# Editing a minibinder against flavodoxin

The target is flavodoxin from Burkholderiaceae: MYAGKVLVVFYSRTGMTRRAASALAEMLHADVEEIVVTRDRAGPFGYLRSLVEAINLKPAEIVAAKRDPAAYDLVVIGSPVWAGCVSSPVRAYLVANQRRLPRVAFFCSFAQRGADSALTQMRMLARKSPLAECHVTPRETLHGDASPILAAFAERATRRLAEAVATTAAR

The starting minibinder is: MFDYDLVLRLLDRGDVRSAVHGLAMLAQYYLDTEDPEEMEELYERAESAAERVFEDDDEELREMARAVLRAMREAYRERQ

Structure prediction before any mutation:
Amino acid sequence: MYAGKVLVVFYSRTGMTRRAASALAEMLHADVEEIVVTRDRAGPFGYLRSLVEAINLKPAEIVAAKRDPAAYDLVVIGSPVWAGCVSSPVRAYLVANQRRLPRVAFFCSFAQRGADSALTQMRMLARKSPLAECHVTPRETLHGDASPILAAFAERATRRLAEAVATTAAR
Amino acid sequence: MFDYDLVLRLLDRGDVRSAVHGLAMLAQYYLDTEDPEEMEELYERAESAAERVFEDDDEELREMARAVLRAMREAYRERQ
């Protein structure tokens, strides 16, 4: 059992990323931070705005985080994927907190393709090599097929975090 | 800000990445206007820009272009 503090940070427009984040938070015994956007993203105009912002690599306007990522040993960050891009709210979070992130792990929710490209963007924005990454589809999430994927991801992240903490303590 | 000349130059280059950039700019201008006639013109230009993307081998780019056009049509209906 890992003995560190974990935070799960995510953005979700339709709830699919939230479901995955909630499952991970239970597995990791983590605190949760949902990223809140200042502009409404509901409906077709909201979807178009979300899509265009992701394609244009534009950070969304977000409400300041309530939890300080620096207070944790691991921050797990989750995003939907639109057009192969990380969502604009998660981009904003990573930019705003990049100097305060401890060790990180990433997950994303995607419909068909582009998870690898989005994960690459998250790595670049966090300026850190994540301890683990994974991706799940909405179909996998709704049908329970995501649980083994998320559990394997959580196991990898906690194992690698424990290794990293042990190395630092030996110094 | 809308820069029609920049969009035209991007589309004239003929490569898929310039077409994607032009499509994204047209969609952004579409979000910023409330004039239905201008929305129709921007949609037609976005369809034209997307034609170059649909010829490309990259399925992710093709899916992106379809999603943008679909989202633009749905947004237009919302404003009617």

Every structure and binding effect described here is a computed prediction, and nothing has been measured.

## Around target I55, A83 and R113

Step 1 makes the binder edits V16→G + A24→V + E63→D. On helix 2, V16 has no lasting contact and A24 only grazes target V52, I55 and N56; on helix 4, E63 brushes target Q112. The design ranks higher than the start and becomes the template, the best design so far, on which further edits are made. V24 now packs against target I55, and D63 forms a salt bridge with target R113. Either the added hydrophobic contact or the charge pair could explain the gain.

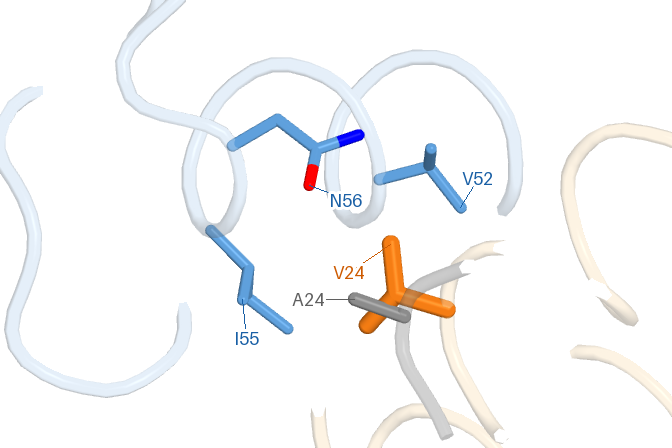
A24→V beside target V52, I55 and N56, with the old side chain gray, the new one orange and target residues blue. Throughout, dashed lines are the polar contacts of just the one model drawn; the discussion ignores those that don't recur across predictions.

Step 2 is H21→R + Q28→D + M64→R + E74→A. H21 has no steady partner, Q28 skims target V52, M64 lies against target I55 and A83, and E74 rests on target P44. Predicted affinity rises, and this becomes the template. R64 hydrogen-bonds to the backbone of target A83, D28 settles against target V52, A74 keeps the proline contact, and R21 stays free. The hydrogen bond may help anchor helix 4 to the target loop, though its share is not isolated.

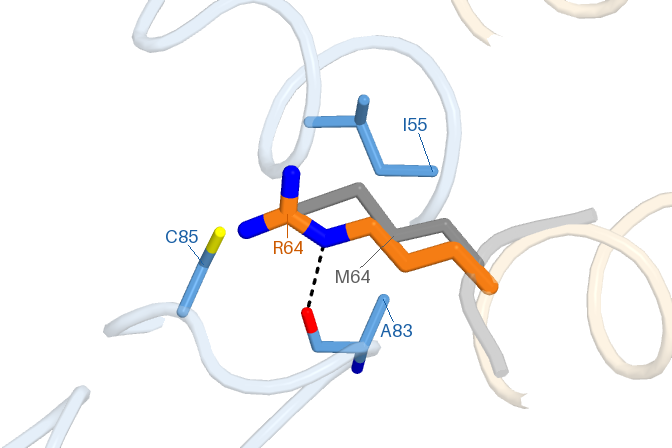
M64→R with target I55, A83 and C85.

Step 3 tries L31→F + R64→H + A71→L + E78→K. L31, on helix 2, nestles among target L48, R49 and V52. Along helix 4, R64 holds the target A83 backbone, A71 meets target Y47 and L48, and E78 touches target P44. The variant ranks far lower than the template. It cannot be placed reliably on the target, so its contacts are unknown; enlarging two side chains around target L48 may crowd the interface.

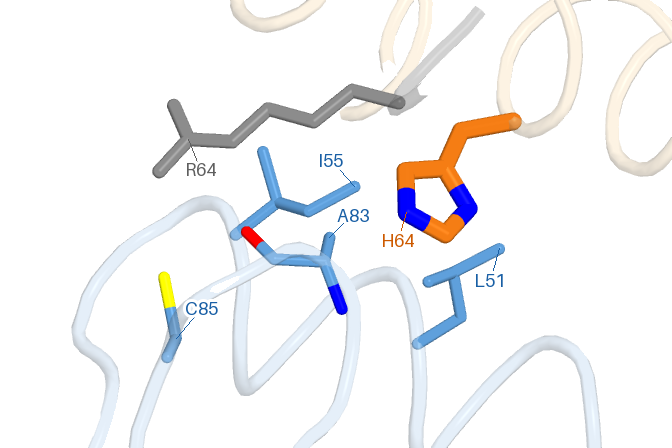
R64→H with target L51, I55, A83 and C85.

## The helical face around target L48 and V52

Step 4 combines D32→E + E38→L + M72→I. Of the old residues, only M72 engages the target, at L48. The ranking is essentially unchanged, and the template stays. The shorter I72 only just reaches that leucine. Elsewhere, binder D28 gains a salt bridge to target K58 and binder Y30 and A67 gain packing, while binder M39 and A75 lose theirs. These shifts may cancel.

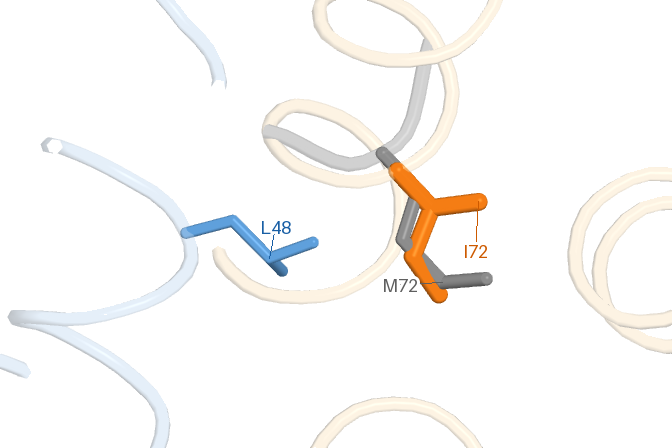
M72→I next to target L48.

In step 5, L31→F + D63→E + A71→I replaces the leucine on target L48, R49 and V52, the aspartate paired with target R113, and the alanine on target Y47 and L48. This is predicted to impair binding severely, and no dependable pose emerges. Since E63 keeps the negative charge, suspicion falls more on the added bulk at binder positions 31 and 71.

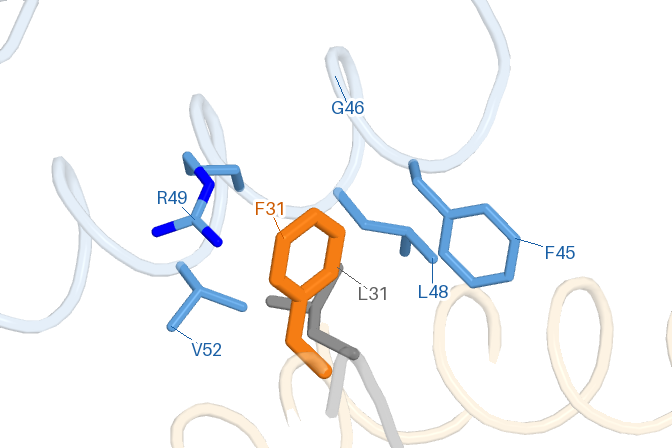
L31→F among target F45, L48, R49 and V52.

Step 6 introduces D28→Y + L31→F + E60→Q + R79→M. D28 and L31 share target V52, E60 lightly touches target A83, G84 and S117, and R79 leans on target F45. Predicted affinity falls sharply, leaving the binder's position uncertain. Two new rings a helical turn apart might compete for space over the same valine.

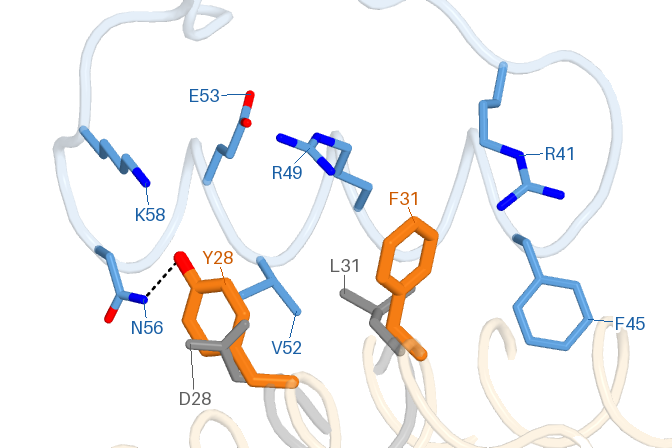
L31→F and D28→Y near target R49, V52, N56 and K58.

Step 7 is V24→I + A71→Q + A75→N. V24 contacts target I55, while A71 faces target Y47 and L48 and A75 faces target P44 and F45. By the score, the result is greatly inferior, and the model finds no convincing complex. Amides pressed against this nonpolar patch would shed water without good replacement hydrogen bonds, a plausible cost.

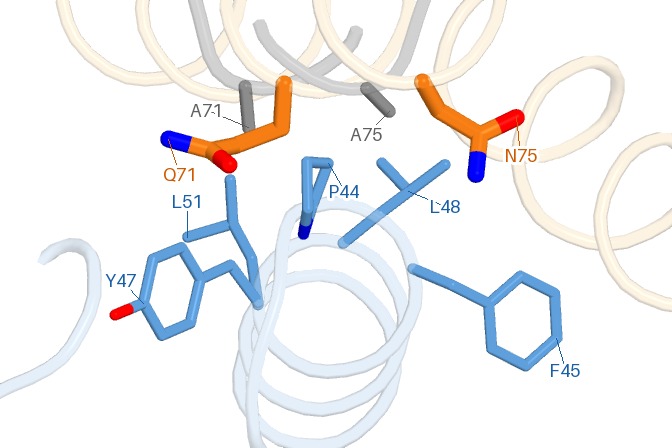
A71→Q and A75→N opposite target P44, F45, Y47 and L48.

Step 8 brings A27→D + D28→F + E60→L + A74→G. A27 sits just within reach of target L48 and V52, D28 rests on that valine, E60 skirts the target A83 loop, and A74 meets target P44. The design ranks much lower, with no trustworthy placement. A carboxylate beside hydrophobic target residues is one likely liability, and glycine may also loosen helix 4.

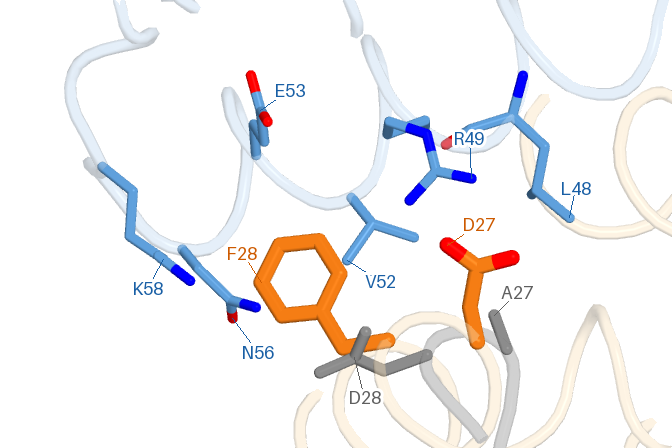
D28→F and A27→D overlaid on the template's pose, near target L48, R49 and V52.

## The patch at target P44, F45 and Y47, and its neighbors

Step 9 makes M39→H + E59→D + A71→L + R79→M. M39, from helix 3, and R79 both touch target F45; E59 pairs with target R113; A71 lies on target Y47 and L48. Predicted affinity falls. L71 keeps the alanine's partners and adds target L51, so a larger residue can fit here. However, H39 and M79 let go of target F45, D59 scarcely reaches target R113, and binder Y30 shifts from target L48 to F45. The losses probably outweigh the new packing.

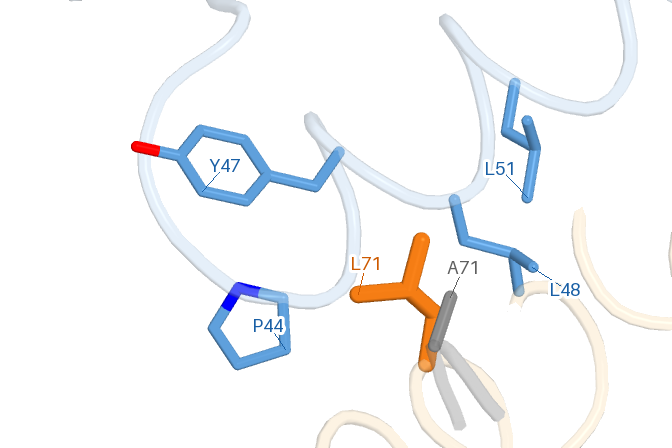
A71→L with target P44, Y47, L48 and L51.

Step 10 tests L31→G + A50→I + A75→Y. L31 covers target L48, R49 and V52, A50 on helix 3 has no regular target contact, and A75 abuts target P44 and F45. The edits are predicted to impair binding greatly, and the pose is unresolved. Glycine removes a central hydrophobic side chain, while tyrosine may overfill the alanine's space.

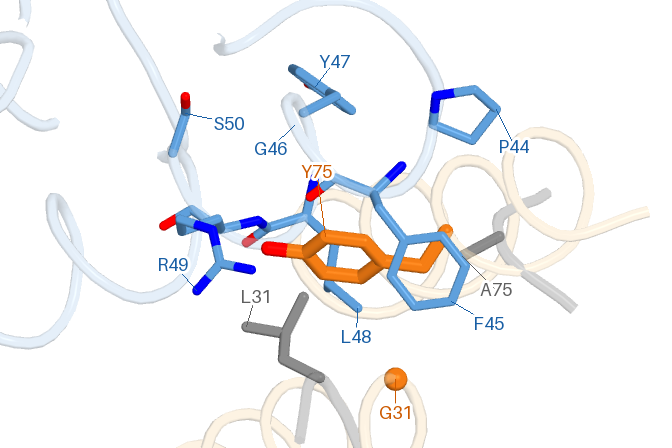
L31→G and A75→Y superimposed on the template's pose, with target P44, F45, L48 and R49.

Step 11 is G16→A + M72→I + E78→A. G16 has no stable partner, M72 touches target L48, and E78 touches target P44. Predicted affinity holds about level, so the edits are not kept. I72 and A78 preserve those contacts, suggesting that position 78 needs no acid. Binder D28 and A67 pick up target K58 and L51, respectively, while binder Y30 and A74 lose packing.

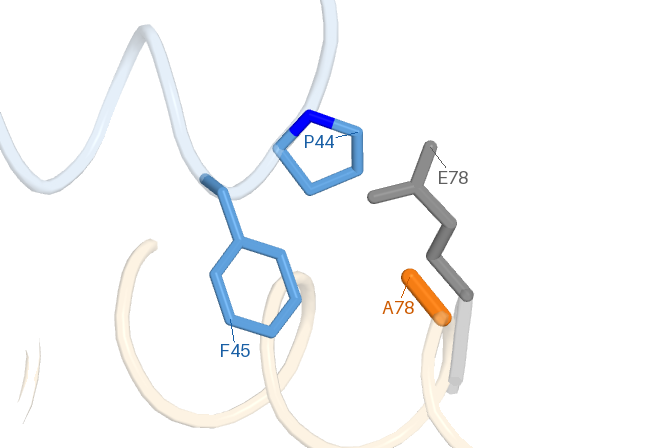
E78→A beside target P44 and F45.

Step 12 applies D63→N + R64→Y + A75→R + E78→K, all on helix 4. D63 pairs with target R113, R64 bonds to target A83, A75 sits on target P44 and F45, and E78 shares the proline. The variant is far inferior by the score and has no credible docked arrangement. A long, charged arginine probably suits the nonpolar patch poorly, though the changes facing the target loops could matter too.

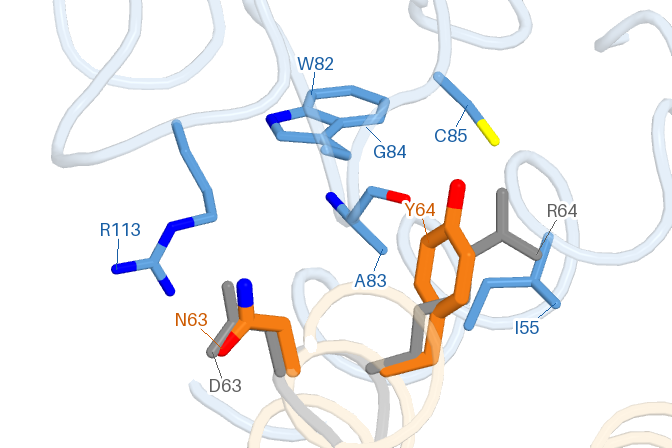
R64→Y and D63→N laid over the template's pose, near target I55, W82, A83 and R113.

Step 13 combines V24→L + Y30→R + L31→F + D63→R. V24 meets target I55, Y30 and L31 share target L48, and D63 bridges to target R113. Predicted affinity drops steeply, and the binding geometry is uncertain. R63 could repel the target's arginine. Every design carrying F31 has also fared badly, although that edit never appears alone.

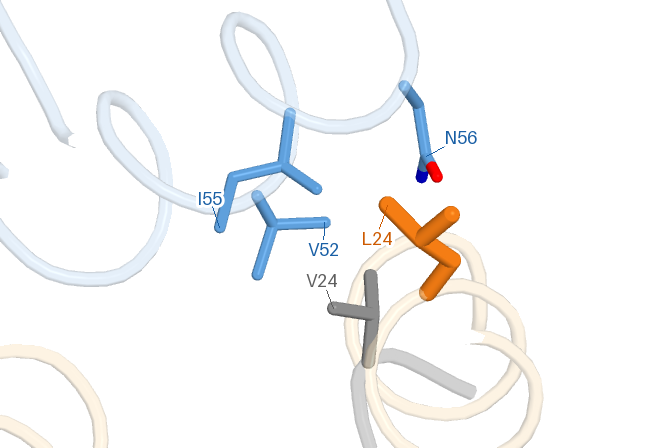
V24→L mapped onto the template's pose, with target V52, I55 and N56.

Step 14 makes E59→L + A75→V + E78→N + R79→V. E59 forms a salt bridge with target R113, and the other three cover target P44 and F45. It ranks about even with the template, which is retained. V75 reaches target L48 as well, N78 and V79 keep their partners, and L59 touches target R113 without a charge pair. Binder M39 loses target F45. A small hydrophobic residue seems acceptable at 75, perhaps offsetting the losses.

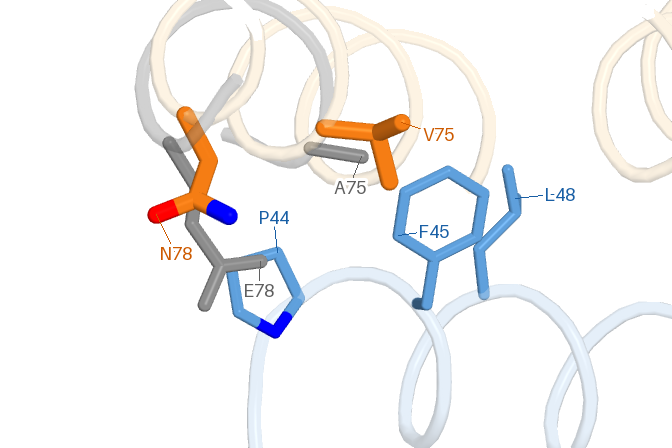
A75→V and E78→N against target P44, F45 and L48.

Step 15 tries E60→K + R64→H + A75→T + R79→L. E60 grazes the target A83 loop, R64 bonds to its backbone, and A75 and R79 share target F45. The design ranks far lower, which the contacts do little to explain. H64 keeps the backbone bond and packs against target I55 and A83, T75 touches what valine did, and L79 stays on target F45. K60 loses only light contacts. Positive charge near target R113, or a buried hydroxyl at 75, might be responsible.

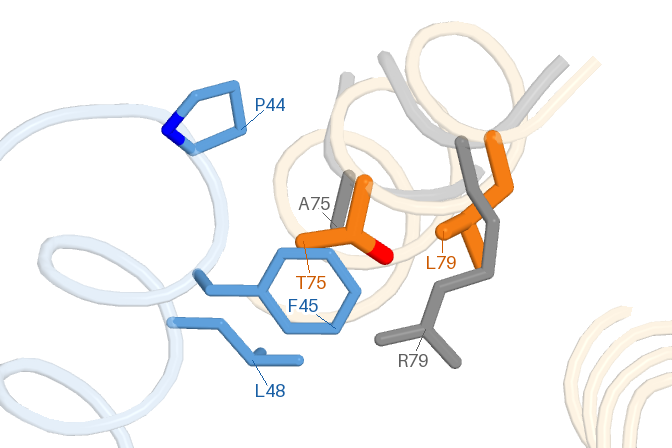
A75→T and R79→L with target P44, F45 and L48.

## From the target Q112 loop across to F45

Step 16 is E44→R + V53→A + D63→Y + A67→L. Binder E44 and V53, on helix 3, make no persistent target contact; D63 pairs with target R113, and A67 brushes target L51. The edits are predicted to improve binding, and all enter the template. Y63 lies against target Q112 and R113, L67 reaches target A83, and binder E60 now forms a salt bridge with target R113. The likely benefit is broader packing on the loops while a neighboring acid takes over the charge pairing.

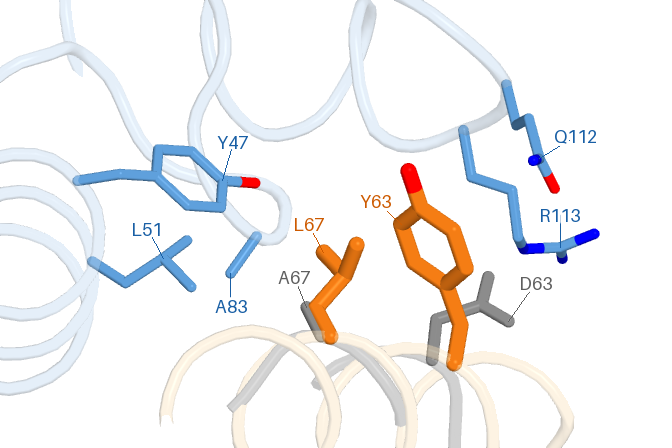
D63→Y and A67→L with target L51, A83, Q112 and R113.

Step 17 introduces L31→Y + R64→I + A74→L. L31 contacts target L48, R49 and V52, R64 now touches target I55 while bonding to target A83, and A74 rests on target P44. This variant is inferior by the score. Y31 keeps the leucine's partners, so a ring can be accommodated. I64 cannot make the side-chain hydrogen bond and only skims target I55, L74 hardly meets the proline, and binder Y63 loses target Q112. A looser hold on the loops may explain the decline.

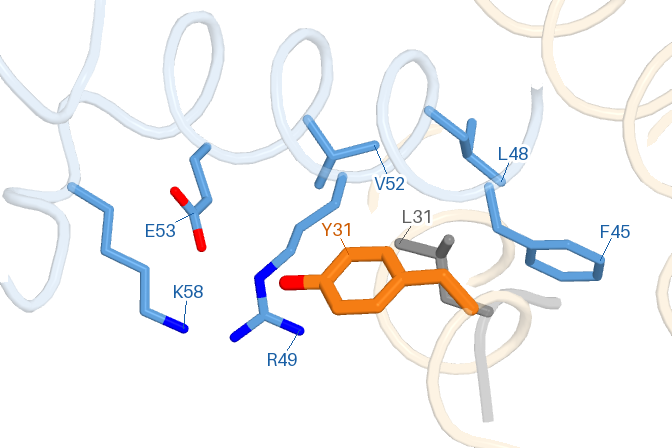
L31→Y among target F45, L48, R49 and V52.

Step 18 makes A27→I + E60→N + A75→D + R79→I. A27 lightly contacts target L48 and V52, E60 pairs with target R113, and A75 and R79 lie on target F45. Predicted affinity falls a long way, and no reliable complex is modelled. Placing an acid against the nonpolar patch while removing one from the target's arginine is plausibly costly at both sites.

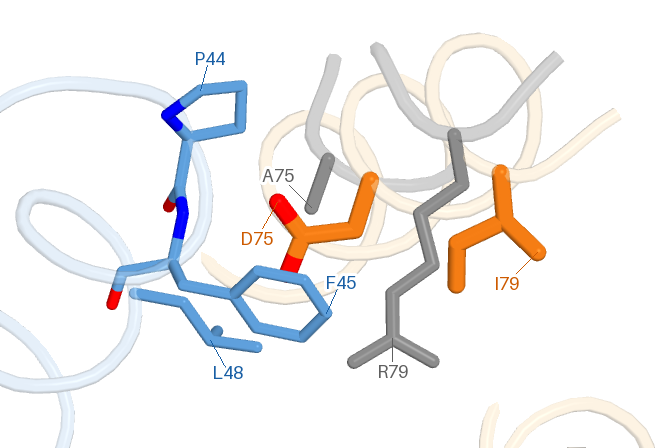
A75→D and R79→I near target P44, F45 and L48.

## The whole interface

The best design comes from step 16 and combines the edits of steps 1, 2 and 16, with tyrosine superseding aspartate at 63. It ranks far higher than the start, and its interface is predicted with confidence.

Its sequence is: MFDYDLVLRLLDRGDGRSAVRGLVMLADYYLDTEDPEEMEELYRRAESAAERAFEDDDEELRYRARLVLRAMRAAYRERQ

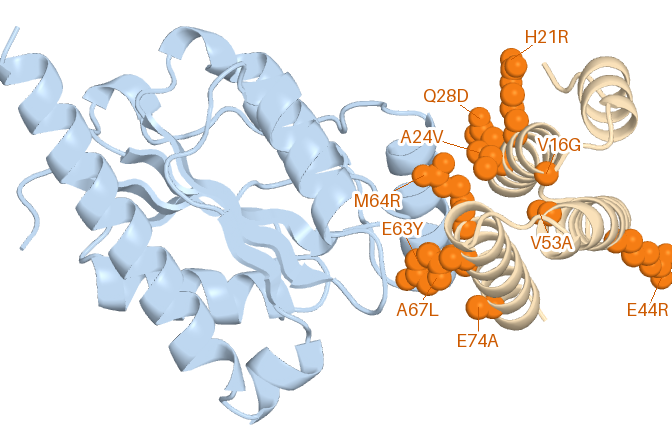
The final complex, with the target pale blue, the binder pale orange and side chains that differ from the start as orange spheres.

Because edits always came in groups, the preferences at single positions are inferences. The predictions favor compact hydrophobic side chains along the target's helical face: binder L31 on target L48, R49 and V52, binder V24 on target I55, and binder Y30 and M72 around target L48. Alanine suits binder positions 71 and 75, facing target P44, F45, Y47 and L48, with valine tolerated at 75. Binder positions 78 and 79 appear more permissive.

At the target's loops, the predictions favor a mix of packing and polar contacts. Binder R64 donates a hydrogen bond to the target A83 backbone, with binder L67 packed alongside. Binder Y63 covers target Q112 and R113, and acids at binder positions 59 and 60 pair with that arginine.

The things to avoid, on these predictions, are phenylalanine or glycine at binder position 31, aromatic rings at 28, larger residues at 27 or 71, polar or bulky residues at 75, replacement of R64, and positive charge at 60 or 63 near target R113.